The target is the FAD assembly factor SdhE from Legionellales.

Target sequence: MSESESFGLQQVRWMARRGMLELDLLFNRFVDAHFLSLSIEEQVCLVDLLQEQDTTLYDWFFSTQQPEREDFVSLVSKIKHVQSV

Starting nanobody, numbered sequentially along the chain: QVQLVESGGGSVQAGGSLRLSCAASGSTISDYNIGWFRQAPGKEREGVAALLTRVGLAYYADSVKGRFTVSLDNAKNTVYLQMNSLKPEDTALYYCAAARPGKGGIFKPSGMDYWGQGTQVTVSA

The predicted pose of the binder on its target:
């Protein structure tokens, strides 16, 4: 892992910290385990996704609402899938 | 609305270096994701390097990895492309482009909202 990749991962980890416990655990575990293995397109998408508000993200991950962006729909589905056993 | 102006292009011999600048006005450059693109004669415009400015992550086309480095200077509202070990196949018109956050497609021309006018880089054998 290059020094540039290590710095960028730390910045994404800071973005992944959330005020809601369920989101905080979900995103920190996902970022730690999977971020560097995501495609470039998926990494860009995740950085965008992490800029959404906690209440919006909670609804996408733990309630019945879906994002309008199709790439967000795909990424939310992927995150939910890899977090399940 | 952001306006982008590239500079730093020119002619160099193979093995040489150039630093391109992408100076932004009208908006703060770190509010956008920034891409560097190039277009050689008879070819389609292609992504060369990209910077996710909010997290400092840089991405590079395989053909330039290890030779090109993108960086941000917030104080000057400018993104740089440092090009080392230049080859004749790097000859192209180089563009910087900005995408609003949430747009996606950082390596695709269609994903970019604002474009500079380009700066010519010519690398002779």
């Amino acid at each position: 892992m290059s020094e540039s990749e290590s710095f960028g991962l730390q910045q994404v980890r800071w973005m992944a910290r959330r005020g809601m416990l369920e989101l905080d655990l979900l995103f920190n575990r996902f970022v730690d385990a999977h971020f560097l293995s995501l495609s470039i397109e998926e990494q860009v998408c995740l950085v965008d996704l992490l800029q959404e508000q906690d209440t919006t993200l909670y609804d996408w991950f733990f309630s019945t609402q879906q994002p309008e962006r199709e790439d967000f729909v795909s990424l939310v589905s992927k995150i939910k899938h890899v977090q399940s056993v | 609305q952001v306006q982008l102006v590239e500079s730093g292009g020119g002619s160099v011999q193979a093995g040489g270096s150039l630093r391109l600048s992408c100076a932004a006005s009208g908006s703060t450059i770190s509010d956008y994701n920034i891409g560097w693109f190039r277009q050689a004669p008879g070819k389609e415009r292609e992504g060369v390097a990209a910077l996710l400015t909010r997290v400092g992550l840089a991405y590079y086309a395989d053909s330039v990895k290890g030779r090109f480095t993108v960086s941000l200077d917030n104080a000057k509202n400018t993104v740089y492309l440092q090009m080392n070990s230049l080859k004749p196949e790097d000859t192209a018109l180089y563009y910087c482009a900005a995408a609003r956050p949430g747009k996606g497609g950082i390596f695709k021309p269609s994903g970019m909202d604002y474009w500079g006018q380009g700066t010519q880089v010519t690398v002779s054998a």

All structures and binding effects described here are computed predictions rather than measurements.

## I29A

What does shortening the binder's CDR1 residue with I29A do? It is predicted to be tolerated, with no clear gain, so the starting design remains the parent sequence. Neither version has a reliable pose on the target.

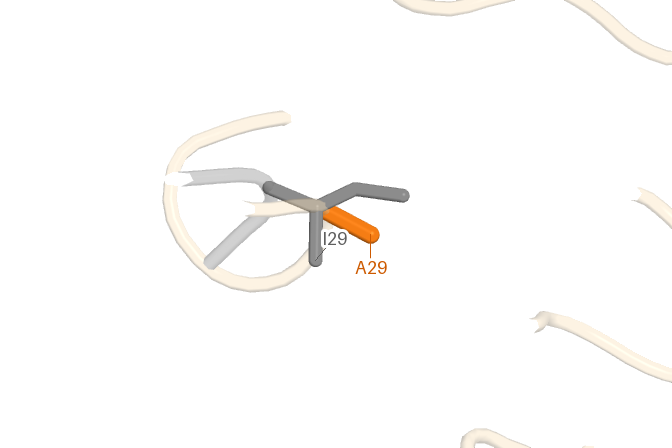
I29A, with no target residue near enough to draw; close-ups show old side chains in gray, new ones in orange and target residues in blue. Here and below, any dashes link polar atoms that lie close in one sampled model; the discussion ignores those that don't recur across predictions.

## V55H

How does V55H in CDR2 fare? The calculation disfavors it. Histidine is larger and more polar than valine, but neither can be placed dependably against the target.

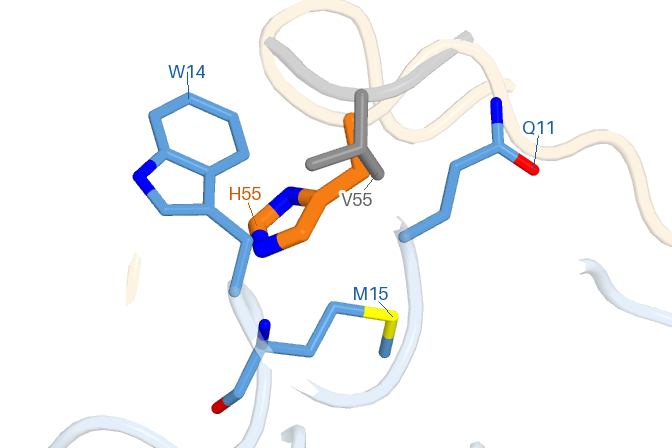
V55H with target Q11, W14 and M15, the old binder overlaid on the new pose.

## L52Y

What follows from L52Y, also in CDR2? This variant is expected to be a weaker binder. An aromatic ring replaces a branched chain, and the pose stays uncertain.

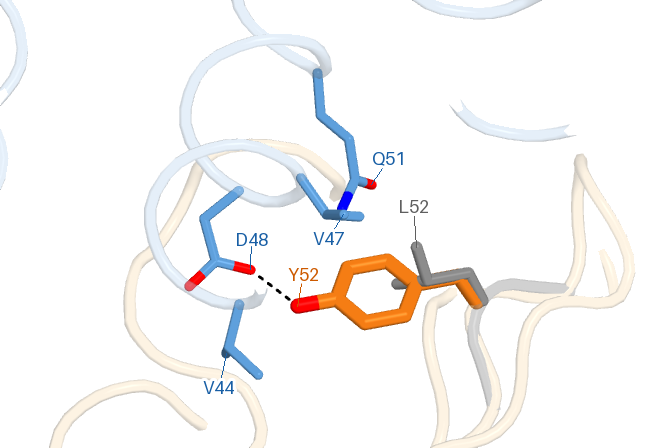
L52Y with target V44, V47, D48 and Q51, the old binder overlaid on the new pose.

## V55I/L57A/G102P

What happens when V55I/L57A/G102P alters CDR2 and CDR3 together? The combination is predicted to be damaging. It enlarges one side chain, trims another and restricts the backbone, and their effects cannot be separated.

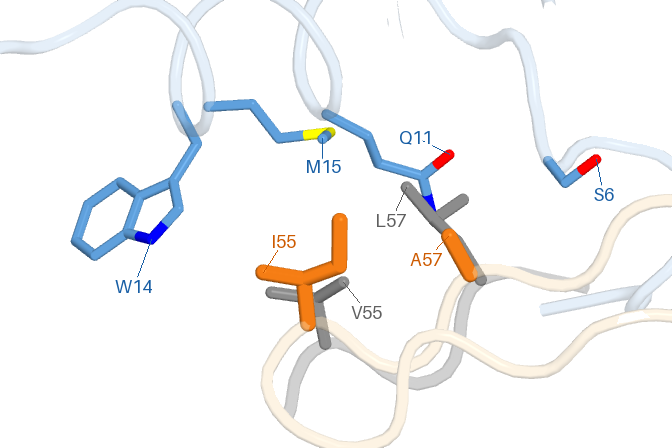
V55I/L57A with target S6, Q11, W14 and M15, the old binder overlaid on the new pose.

## P101H

How does CDR3 respond to P101H? Weaker binding is expected. Removing proline frees the backbone, but no trustworthy contacts emerge to explain the result.

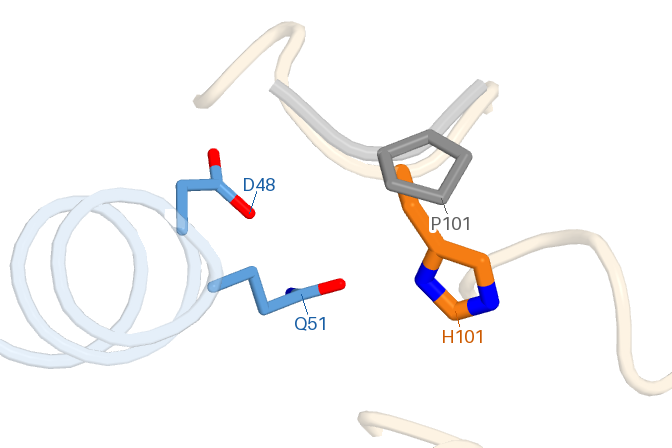
P101H with target D48 and Q51.

## L52F

What does L52F do in CDR2? It is disfavored by the calculation, again without a settled pose. Since tyrosine also lost ground, ring size or shape may matter more here than the hydroxyl.

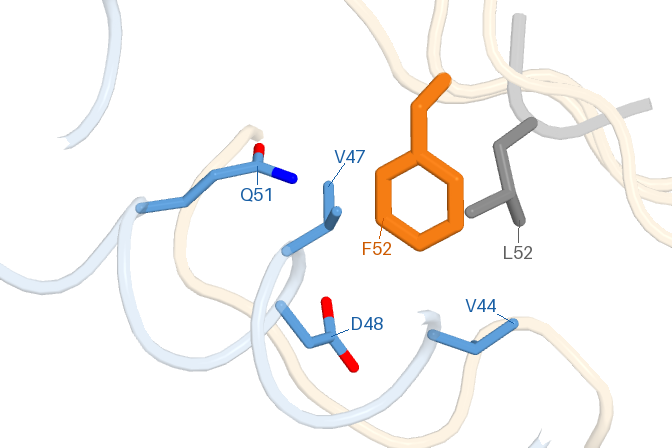
L52F with target V44, V47, D48 and Q51.

## I106L

Does I106L in CDR3 matter? It is predicted to be damaging. Only the side chain's branch point moves, and the uncertain models offer no reason.

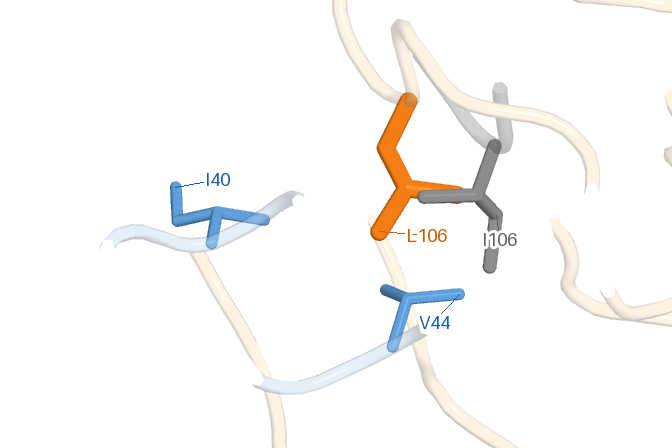
I106L with target I40 and V44.

## G102E

What comes of G102E in CDR3? The variant is expected to bind more weakly. It adds negative charge and removes glycine's flexibility, but neither can be tied to a contact.

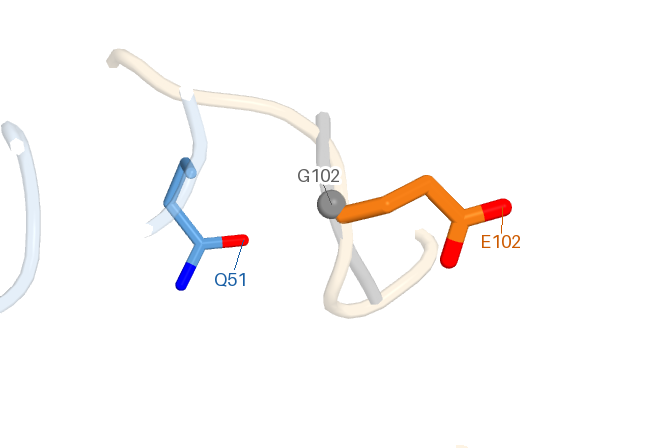
G102E with target Q51, the old binder overlaid on the new pose.

## V55K

How does V55K in CDR2 compare with the parent sequence? The calculation disfavors it. The pose is unresolved, though the histidine and lysine results together suggest that this position prefers a nonpolar side chain.

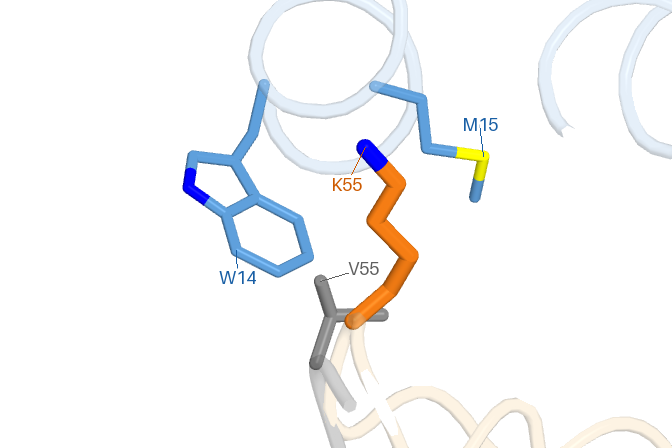
V55K with target W14 and M15, the old binder overlaid on the new pose.

## L57W/Y59F/P101D

What is the effect of L57W/Y59F/P101D? These mutations are predicted to be damaging together. CDR2 gains bulk and loses a hydroxyl while CDR3 gains an acid, and no dependable pose shows which change matters.

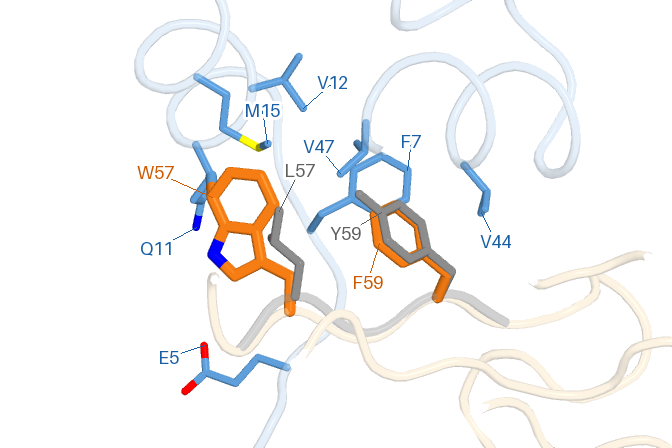
L57W/Y59F with target E5, F7, Q11, V12, M15, V44 and V47, the old binder overlaid on the new pose.

## P101N/G104N/G105E

What does reworking CDR3 with P101N/G104N/G105E do? The variant is expected to be a stronger binder and becomes the parent sequence.

A credible pose now appears. The binder's N104 rests against target E41, V44 and C45 and hydrogen-bonds to target D71. Its E105 lies against target E41, while its N101 only grazes target D48 and Q51. Replacing the glycines plausibly gives the loop side chains with which to grip this helix, but no single mutation can take the credit.

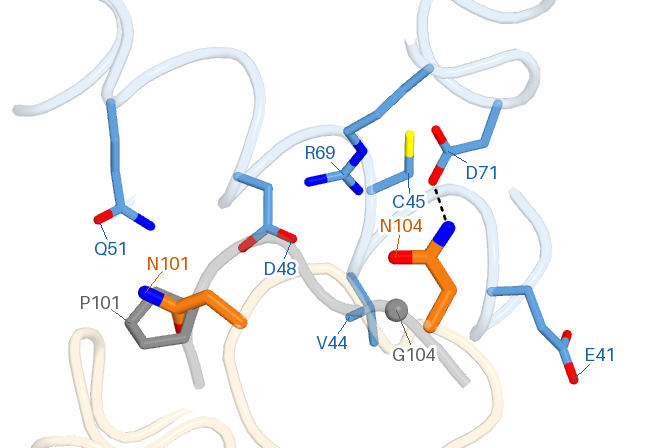
G104N/P101N with target E41, V44, C45, D48, Q51, R69 and D71.

## L57A/N104D

How does L57A/N104D fare? It is predicted to be severely damaging, and the pose is no longer reliable.

In the parent sequence, L57 covers target G8 and F35, which alanine may be too short to reach. Aspartate at binder position 104 cannot donate asparagine's hydrogen bond and would bring negative charge near target E41 and D71. Either mutation, or both, could be responsible.

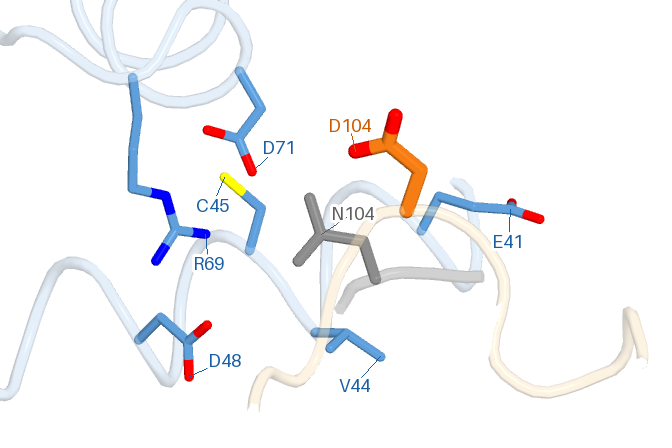
N104D with target E41, V44, C45, D48, R69 and D71, the variant overlaid on the earlier pose.

## V55L/L57N/Y59F

What happens to CDR2 with V55L/L57N/Y59F? The calculation disfavors this variant and cannot place it with confidence.

The parent's V55 nestles against target Q11, V12 and V47, where leucine would present a different shape. Asparagine at binder position 57 would put a polar group by target G8 and F35. The parent's Y59 leans on target I40 and hydrogen-bonds to target Q43, and phenylalanine lacks the hydroxyl for that bond. Each is a possible cost, but none is isolated.

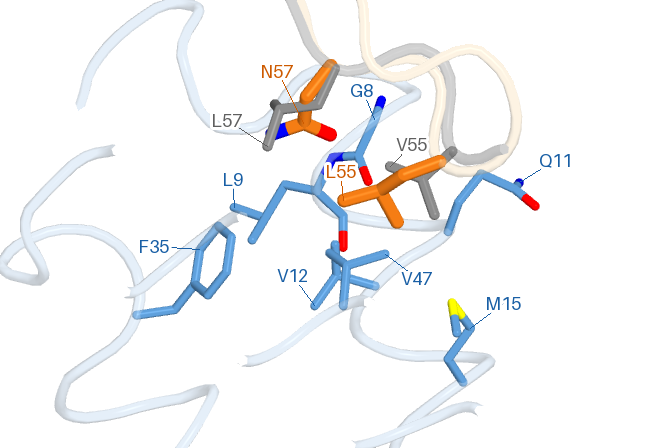
V55L/L57N with target G8, L9, Q11, V12, M15, F35 and V47, the variant overlaid on the earlier pose.

## Y59W

What does Y59W do on its own? A much weaker binder is expected, with no reliable pose. Tryptophan is bulkier than tyrosine and holds its polar group elsewhere, so it probably cannot reproduce the fit against target I40 and Q43. Both phenylalanine-containing variants at this position also fared worse, consistent with a preference for tyrosine.

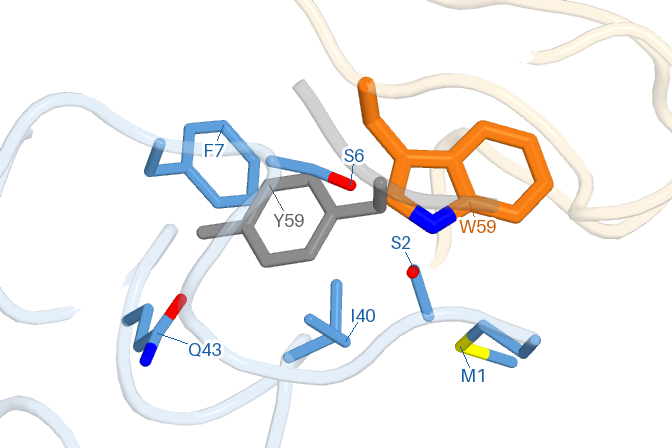
Y59W with target M1, S2, S6, F7, I40 and Q43.

## N104T

How does N104T change things? It is predicted to be advantageous and joins the parent sequence.

Threonine keeps the contacts with target E41, V44 and C45 but gives up the hydrogen bond to target D71, so that bond appears dispensable. Its compact, branched shape and methyl group may suit the partly nonpolar surface better. Like asparagine and unlike aspartate, it adds no charge among the nearby acids.

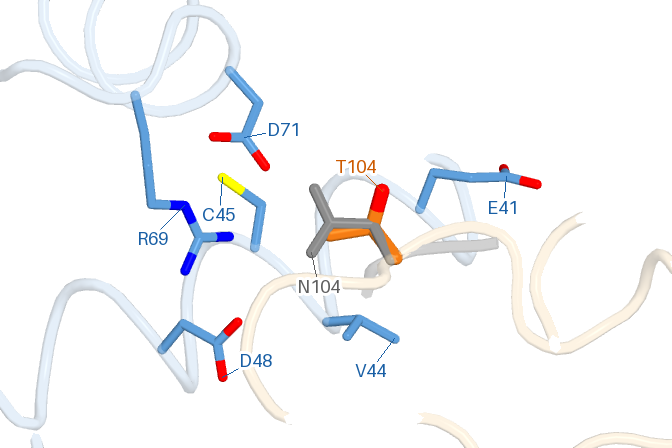
N104T with target E41, V44, C45, D48, R69 and D71.

## N101R

What is the result of N101R? The calculation favors it, and it is carried forward.

The parent's N101 only brushes target D48. Arginine hydrogen-bonds to that residue's backbone and forms a salt bridge with target E52. These gains apparently outweigh its closeness to the target's positively charged R69. Length and charge probably both help, as the earlier histidine and aspartate, tried on the starting design, supply neither arginine's reach nor its steady positive charge.

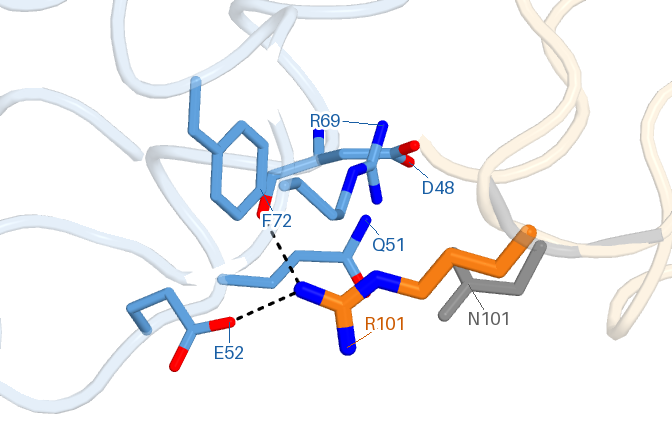
N101R with target D48, Q51, E52, R69 and F72.

## L52I/F107L

What does the pair L52I/F107L do? Stronger binding is expected, and both mutations are kept.

The binder's I52 sits against target V44 and V47, just as L52 did. Its L107 lightly touches target I40, whereas F107 had no persistent target contact. Elsewhere in the binder, E105 regains contact with target E41 and I106 loses contact with target I40. A small adjustment in fit is plausible, but these contacts do not clearly explain the gain or assign it to either mutation.

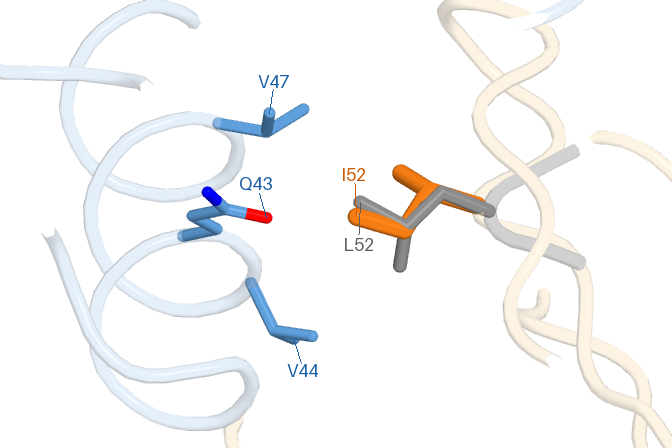
L52I with target Q43, V44 and V47.

## What the target wants

The best design carries L52I/N101R/T104/E105/L107 relative to the intermediates above, which amounts to L52I/P101R/G104T/G105E/F107L from the start. It has a confidently modelled interface and is expected to be a far stronger binder than the starting nanobody.

Final sequence: QVQLVESGGGSVQAGGSLRLSCAASGSTISDYNIGWFRQAPGKEREGVAALITRVGLAYYADSVKGRFTVSLDNAKNTVYLQMNSLKPEDTALYYCAAARRGKTEILKPSGMDYWGQGTQVTVSA

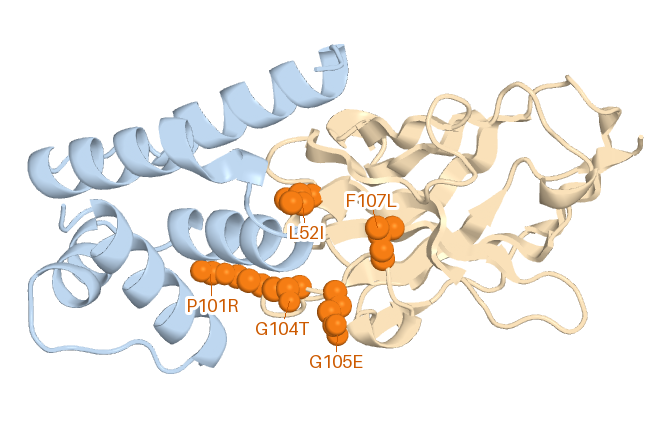
The final complex, with the target in pale blue, the binder in pale orange and side chains that differ from the start as orange spheres.

In CDR2, the predictions favor moderately sized nonpolar side chains. The binder's I52 meets target V44 and V47, its V55 meets target Q11, V12, M15 and V47, and its L57 meets target G8 and F35. The binder's Y59 supplies both a ring for target I40 and a hydrogen bond to target Q43. Its R54 lies along target M15, V47 and Q51, but was never varied.

In CDR3, the predictions favor a long, positive side chain at 101 to reach target D48 and E52, and compact, neutral threonine at 104 against target E41, V44 and C45. The binder's G102 hydrogen-bonds through its backbone to target D48, and its I106 rests on target V44. Its E105 touches target E41 despite their like charges and was never tested alone, so an acid there is not an established need.

The calculations argue most directly against tryptophan at binder position 59. They also disfavor aromatic rings at 52, histidine or lysine at 55, histidine at 101, glutamate at 102 and leucine at 106, though all of these were tried before a reliable pose existed. Replacing L57 or putting aspartate at 101 or 104 looks unfavorable too, but that evidence comes only from combined mutations.